Student: An exposed phenylalanine, ringed by acidic residues on a helix, marks this site on the N-terminal domain of a Syntrophobacterales resolvase.

The target is: MDDKITAVYLMVWKSELKPEDGNSFERPLAEQKAYLQKCMKERWKISPDENVQFYTNRRELFWDIERHRVKRLVVYSLDRLAATREELEGILFELDAEGIELLIANE

The starting minibinder is: NREVKRIIRRVFYENRRGLFDEIERNIKKLSDEELEALFDEFLAFMEEALLRKLRDFPESEKRKILKKFRKIMRRHFKRILKYLKKQ

Folding the sequences together gives this model.
């Protein structure tokens, strides 16, 4: 059994907060988590036995990636990984170089 | 292999700005086929740079590394192209 992490990176832009959220990311992050868990189960058929870890801190995610602990990364959309094209290029290249499978719910 | 990974990373980071700036400049002017041809030109250039850094490697290893580099770059190109089209 492969114990490597299936990482799920949760990120909501401040501009996506609604008035009812009250400057809190708790509700929209929970909604994103539920959506991605549904995609993982129904769309990608990821086994419930997989070692799934949720990240809201990009630094913590990349700490585990650099230590070769991650086999797969799940994100809502590409723009969640970086704010600029140049930064996104670097991240995508590093994921490919590490052999990490990237799954994107909304391409 | 750490050394191979380091070499591939070096070629990518030394040359990526020229490639993706050119794609971004032309994305609204060129068809998908023309953009792919542009990418193939840059890929060939990067492959020459990669082979130069691999000159002391056995030929069988050069072929394996080159095949891996092409696969990574084609996947990378498709994702960046899709991202830029949404802008």

Tutor: That is target F93, which binder helices 1 and 3 both touch. The structures are computed, so every binding effect is a prediction rather than a measurement.

Student: The first round swaps the binder's R to K at position 16 and I to E at position 72. R16 pairs with target E86 and E89; I72 rests against target F93 and D96. Is binding diminished?

Tutor: Yes, predicted binding is greatly diminished. No reliable pose emerges, so contacts cannot show which swap is responsible.

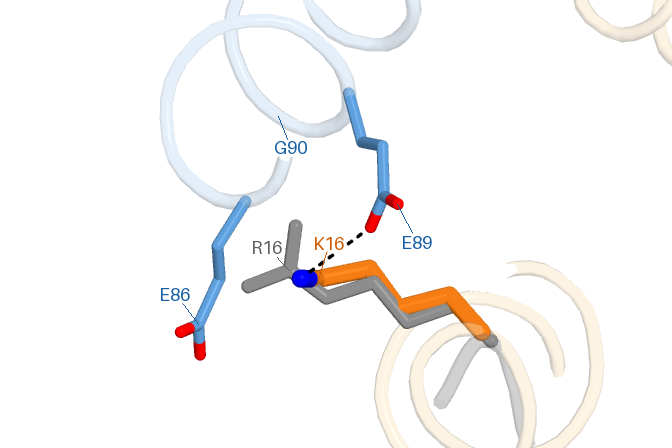
R to K at position 16 near target E86, E89 and G90, with the old side chain gray, the new orange and target residues blue. Only one of the repeated predictions is pictured each time, with dashes for its possible hydrogen bonds; a bond that most other predictions lack is treated as absent in the text.

Student: How does I to P at position 72, that same contact with target F93 and D96, affect recognition?

Tutor: Predicted recognition suffers badly, again without a dependable pose. Proline probably disrupts helix 3.

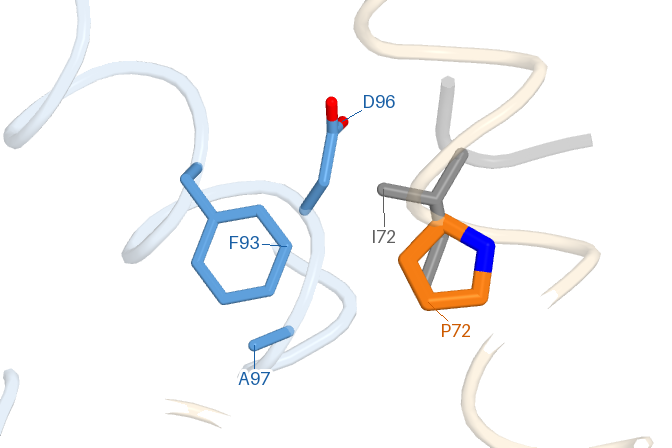
I to P at position 72, beside target F93, D96 and A97.

Student: Binder F20 touches target R85 and E89, and binder D21 pairs with R85. Does F to E at position 20, with D to Q at position 21, undermine the starting design?

Tutor: Yes, it undermines modelled binding. E20 pairs with R85 but sits near the negative E89, while Q21 finds no lasting partner. Repulsion or either lost interaction could be responsible.

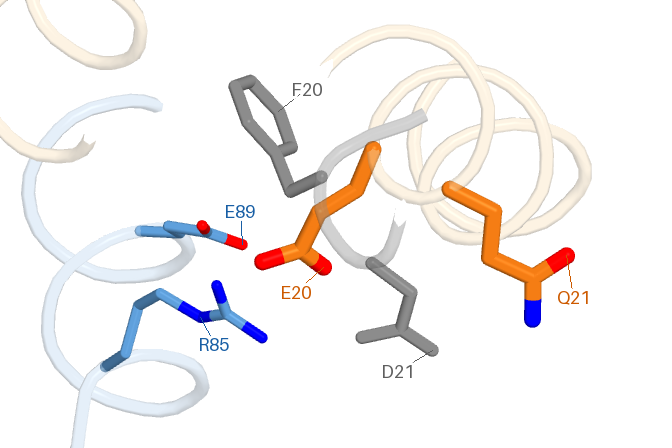
F to E at position 20 and D to Q at position 21, with target R85 and E89.

Student: Binder R9 lies against target F93 and forms a salt bridge with E94. Is binding diminished by R to G at position 9?

Tutor: Yes, diminished in the prediction. Glycine only grazes F93 and cannot pair with E94; it may also loosen the helix.

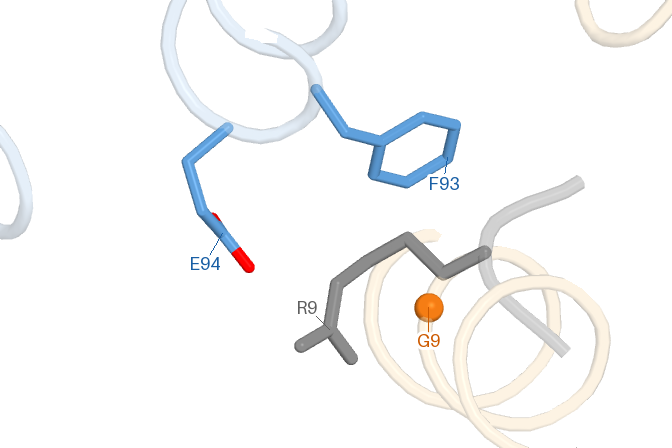
R to G at position 9, with target F93 and E94.

Student: Binder I80 touches target E89. What does I to R at position 80 do for recognition?

Tutor: Predicted recognition looks essentially the same, and the swap is not kept. R80 gains a salt bridge to E89 but approaches the target's positive R85, so the effects may cancel.

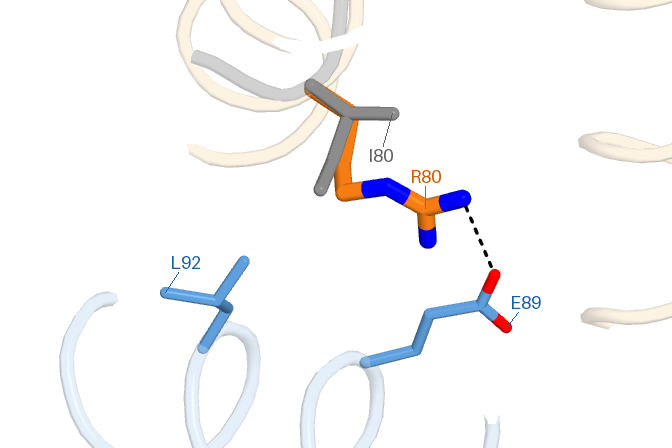
I to R at position 80 near target E89 and L92, with the old binder overlaid on the new pose.

Student: Binder Y13 contacts target G90 and F93, hydrogen bonding to G90's backbone and to E94. Does Y to N at position 13 undermine that?

Tutor: Yes, expected binding weakens. N13 holds no steady contact, probably because it is too short to reach.

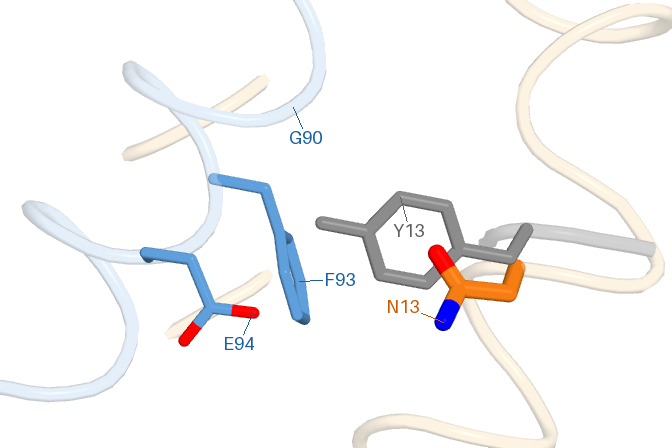
Y to N at position 13, with target G90, F93 and E94.

Student: Is binding diminished by F to Y at position 20, where the binder's ring meets target R85 and E89?

Tutor: No, predicted binding is enhanced, and this becomes the current lead. Y20 still lies against E89, while binder R16 now nestles against target E86 and binder I72 against target A97. A hydroxyl may suit these charged surroundings, though no new bond from it explains the gain.

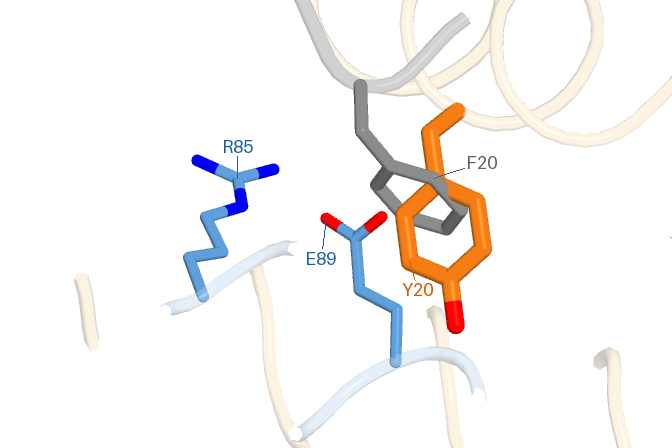
F to Y at position 20, with target R85 and E89.

Student: With that tyrosine resting on target E89, how does Y to E at position 20 affect recognition?

Tutor: Modelled recognition suffers greatly. E20 puts negative charge beside E89, which loses its salt bridge with binder R16. Repulsion and loss of the ring are likely causes.

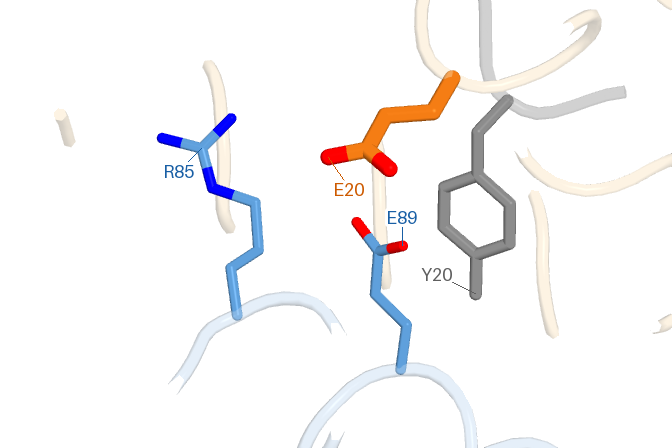
Y to E at position 20, with target R85 and E89.

Student: Binder I72 now touches target F93 and A97. Does I to L at position 72 undermine the current lead?

Tutor: Yes, severely, the prediction says. Leucine keeps both contacts and adds target D96, so the contacts leave this unexplained. Isoleucine's particular shape may matter.

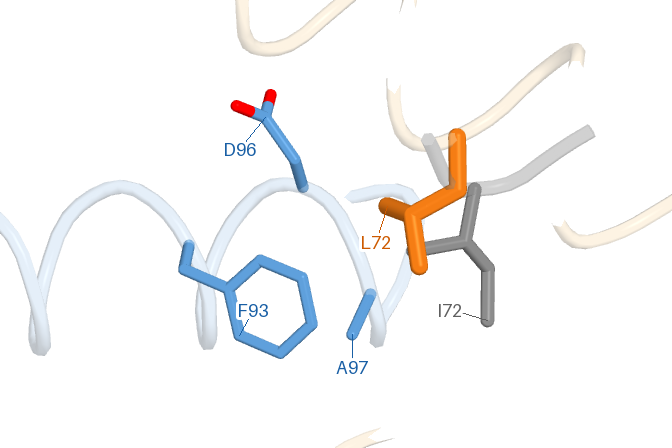
I to L at position 72, with target F93, D96 and A97.

Student: This round combines F to Y at position 12 and R to Q at position 79. F12 touches target F93; R79 lies along target L92, D96 and L102, pairing with D96. Is binding diminished?

Tutor: Yes, computed binding falls sharply. Y12 keeps F93 and hydrogen bonds to the target backbone at E89, but Q79 only brushes L102. Losing arginine's reach is a plausible cause, though neither swap is isolated.

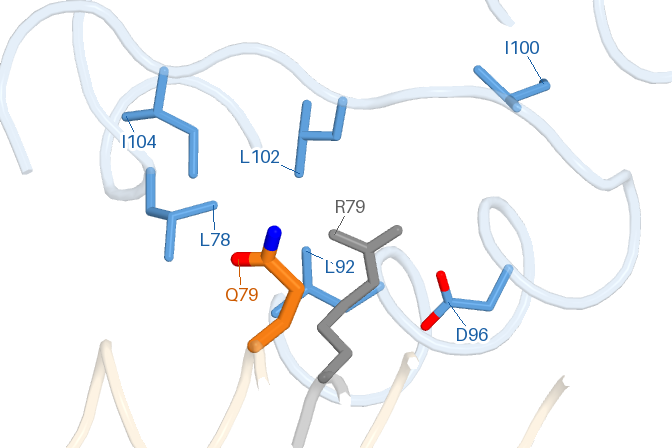
R to Q at position 79, with target residues including L92, D96 and L102.

Student: Binder H76 contacts target L92, F93 and D96, hydrogen bonding to D96, and binder K86 pairs with target E107. How do H to N at position 76 and K to A at position 86 affect recognition?

Tutor: Predicted recognition improves, and both join Y20 in the current lead. N76 hydrogen bonds to the target backbone at E89, while A86 has no stable contact. Binder I8 regains target F93, and binder F12 regains E89. The smaller asparagine may let the helices settle better, but the credit belongs to the pair.

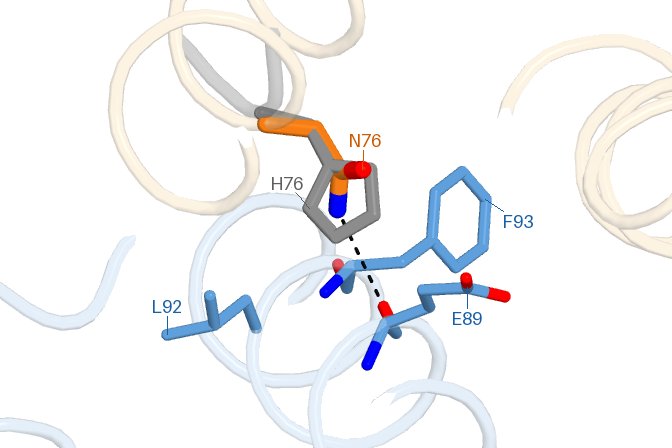
H to N at position 76 near target E89, L92 and F93, with the old binder overlaid on the new pose.

Student: Binder R9 meets target F93 and E94, and binder R79 now spans target L78, L92 and L102. Do R to A at position 9 and R to T at position 79 undermine the current lead?

Tutor: Yes, expected binding drops steeply. A9 keeps F93 but loses the E94 salt bridge; T79 keeps L78 and L92 but misses L102. Both positions may need length, though their shares are unclear.

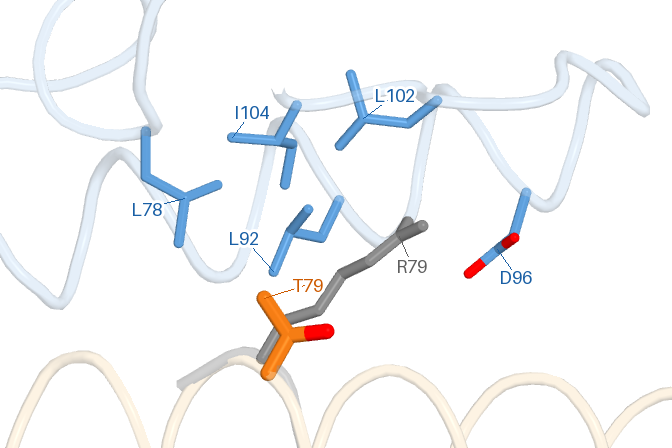
R to T at position 79, with target residues including L78, L92 and L102.

Student: Binder Y20 touches target R85 and E89, with a backbone hydrogen bond to R85, which also pairs with binder D21. Is binding diminished by Y to H at position 20 with D to Y at position 21?

Tutor: Yes, greatly diminished in the model. H20 hydrogen bonds to R85 and touches target E86 instead of E89; Y21 makes no lasting contact. Either uncovering E89 or losing the salt bridge could contribute.

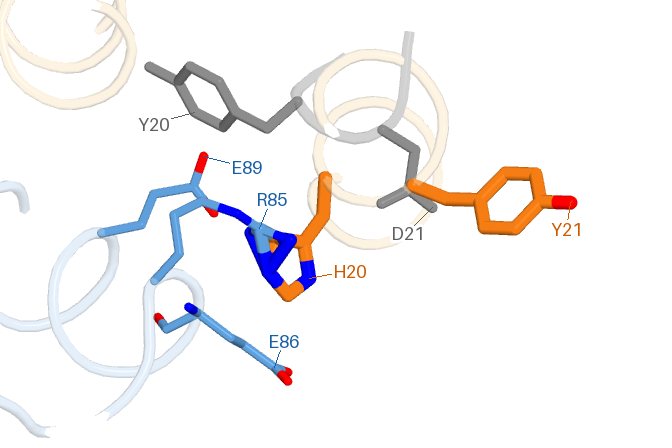
Y to H at position 20 and D to Y at position 21, with target R85, E86 and E89.

Student: What happens to recognition with Y to R at position 20, replacing the ring against target R85 and E89?

Tutor: Predicted recognition suffers heavily. R20 pairs with target E86 and E89, but binder R16 loses its bridge to E89, and binder D21 its bridge to R85. Arginine seems to compete with a network that a six-membered ring accommodates.

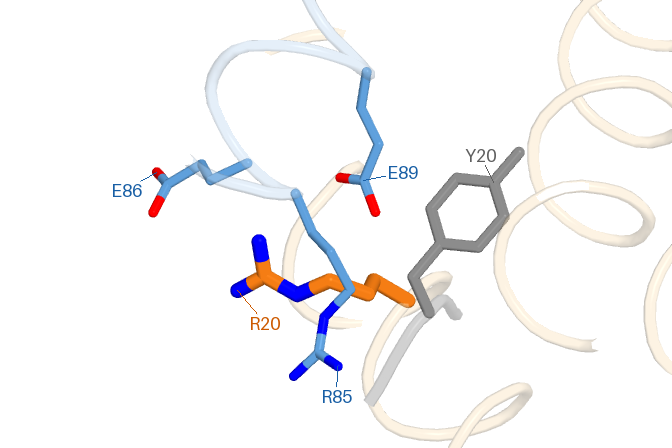
Y to R at position 20, with target R85, E86 and E89.

Student: Binder L84 leans on target R85. Does L to W at position 84 undermine the current lead?

Tutor: Yes, modelled binding is far poorer. W84 still touches R85, but binder Y20 loses its backbone hydrogen bond there. The added bulk may displace its neighbours.

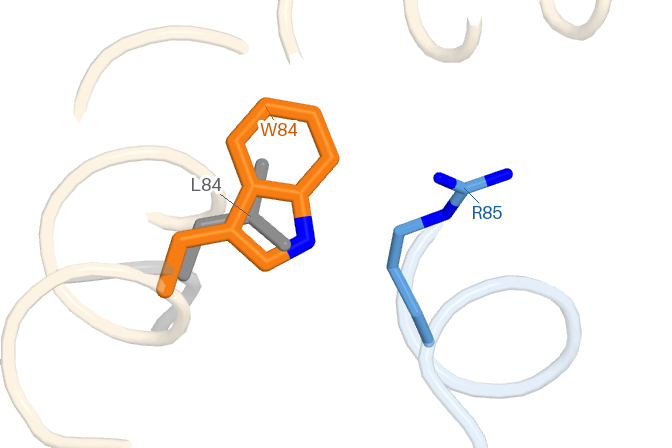
L to W at position 84, with target R85.

Student: Binder F12 contacts target E89 and F93; binder Y83 contacts target R85 and L88. Is binding diminished by F to M at position 12 with Y to L at position 83?

Tutor: Yes, predicted binding is greatly diminished, with no trustworthy pose. One or both rings may help seat the binder.

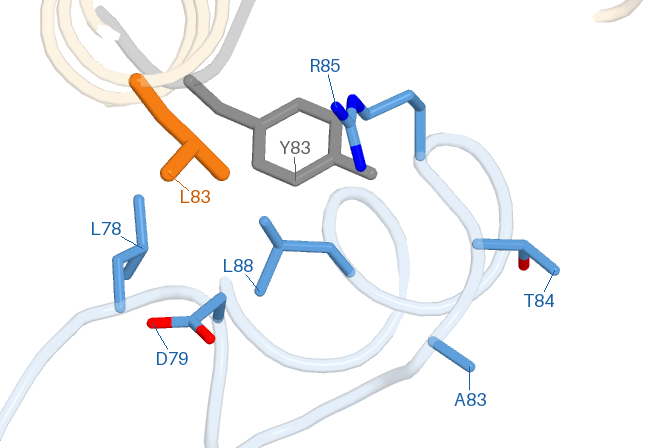
Y to L at position 83, with target residues including R85 and L88.

Student: Which design comes out best overall?

Tutor: The one carrying F to Y at position 20, H to N at position 76 and K to A at position 86. It is predicted to bind far better than the start, with a confidently modelled interface.

Its sequence is: NREVKRIIRRVFYENRRGLYDEIERNIKKLSDEELEALFDEFLAFMEEALLRKLRDFPESEKRKILKKFRKIMRRNFKRILKYLKAQ

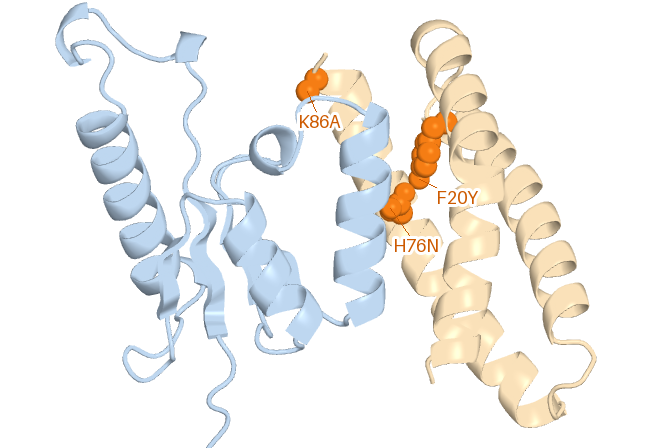
The final complex, with the target pale blue, the binder pale orange and side chains that differ from the start as orange spheres.

Student: So what does this target want from a binder?

Tutor: The predictions favor surrounding target F93 with the binder's hydrophobic I8, F12, Y13 and I72, keeping isoleucine specifically at 72. They favor complementary charges nearby: binder R9 for target E94, binder R16 for target E86 and E89, and binder D21 and E24 for target R85. Tyrosine fares best of the residues tried at binder position 20.

On binder helix 3, they favor N76 together with A86, a long R79 against the target's leucines and an aromatic Y83, though that evidence comes from paired swaps. They discourage charge at 20, proline or leucine at 72, shortening at 9 or 13, and tryptophan's bulk at 84.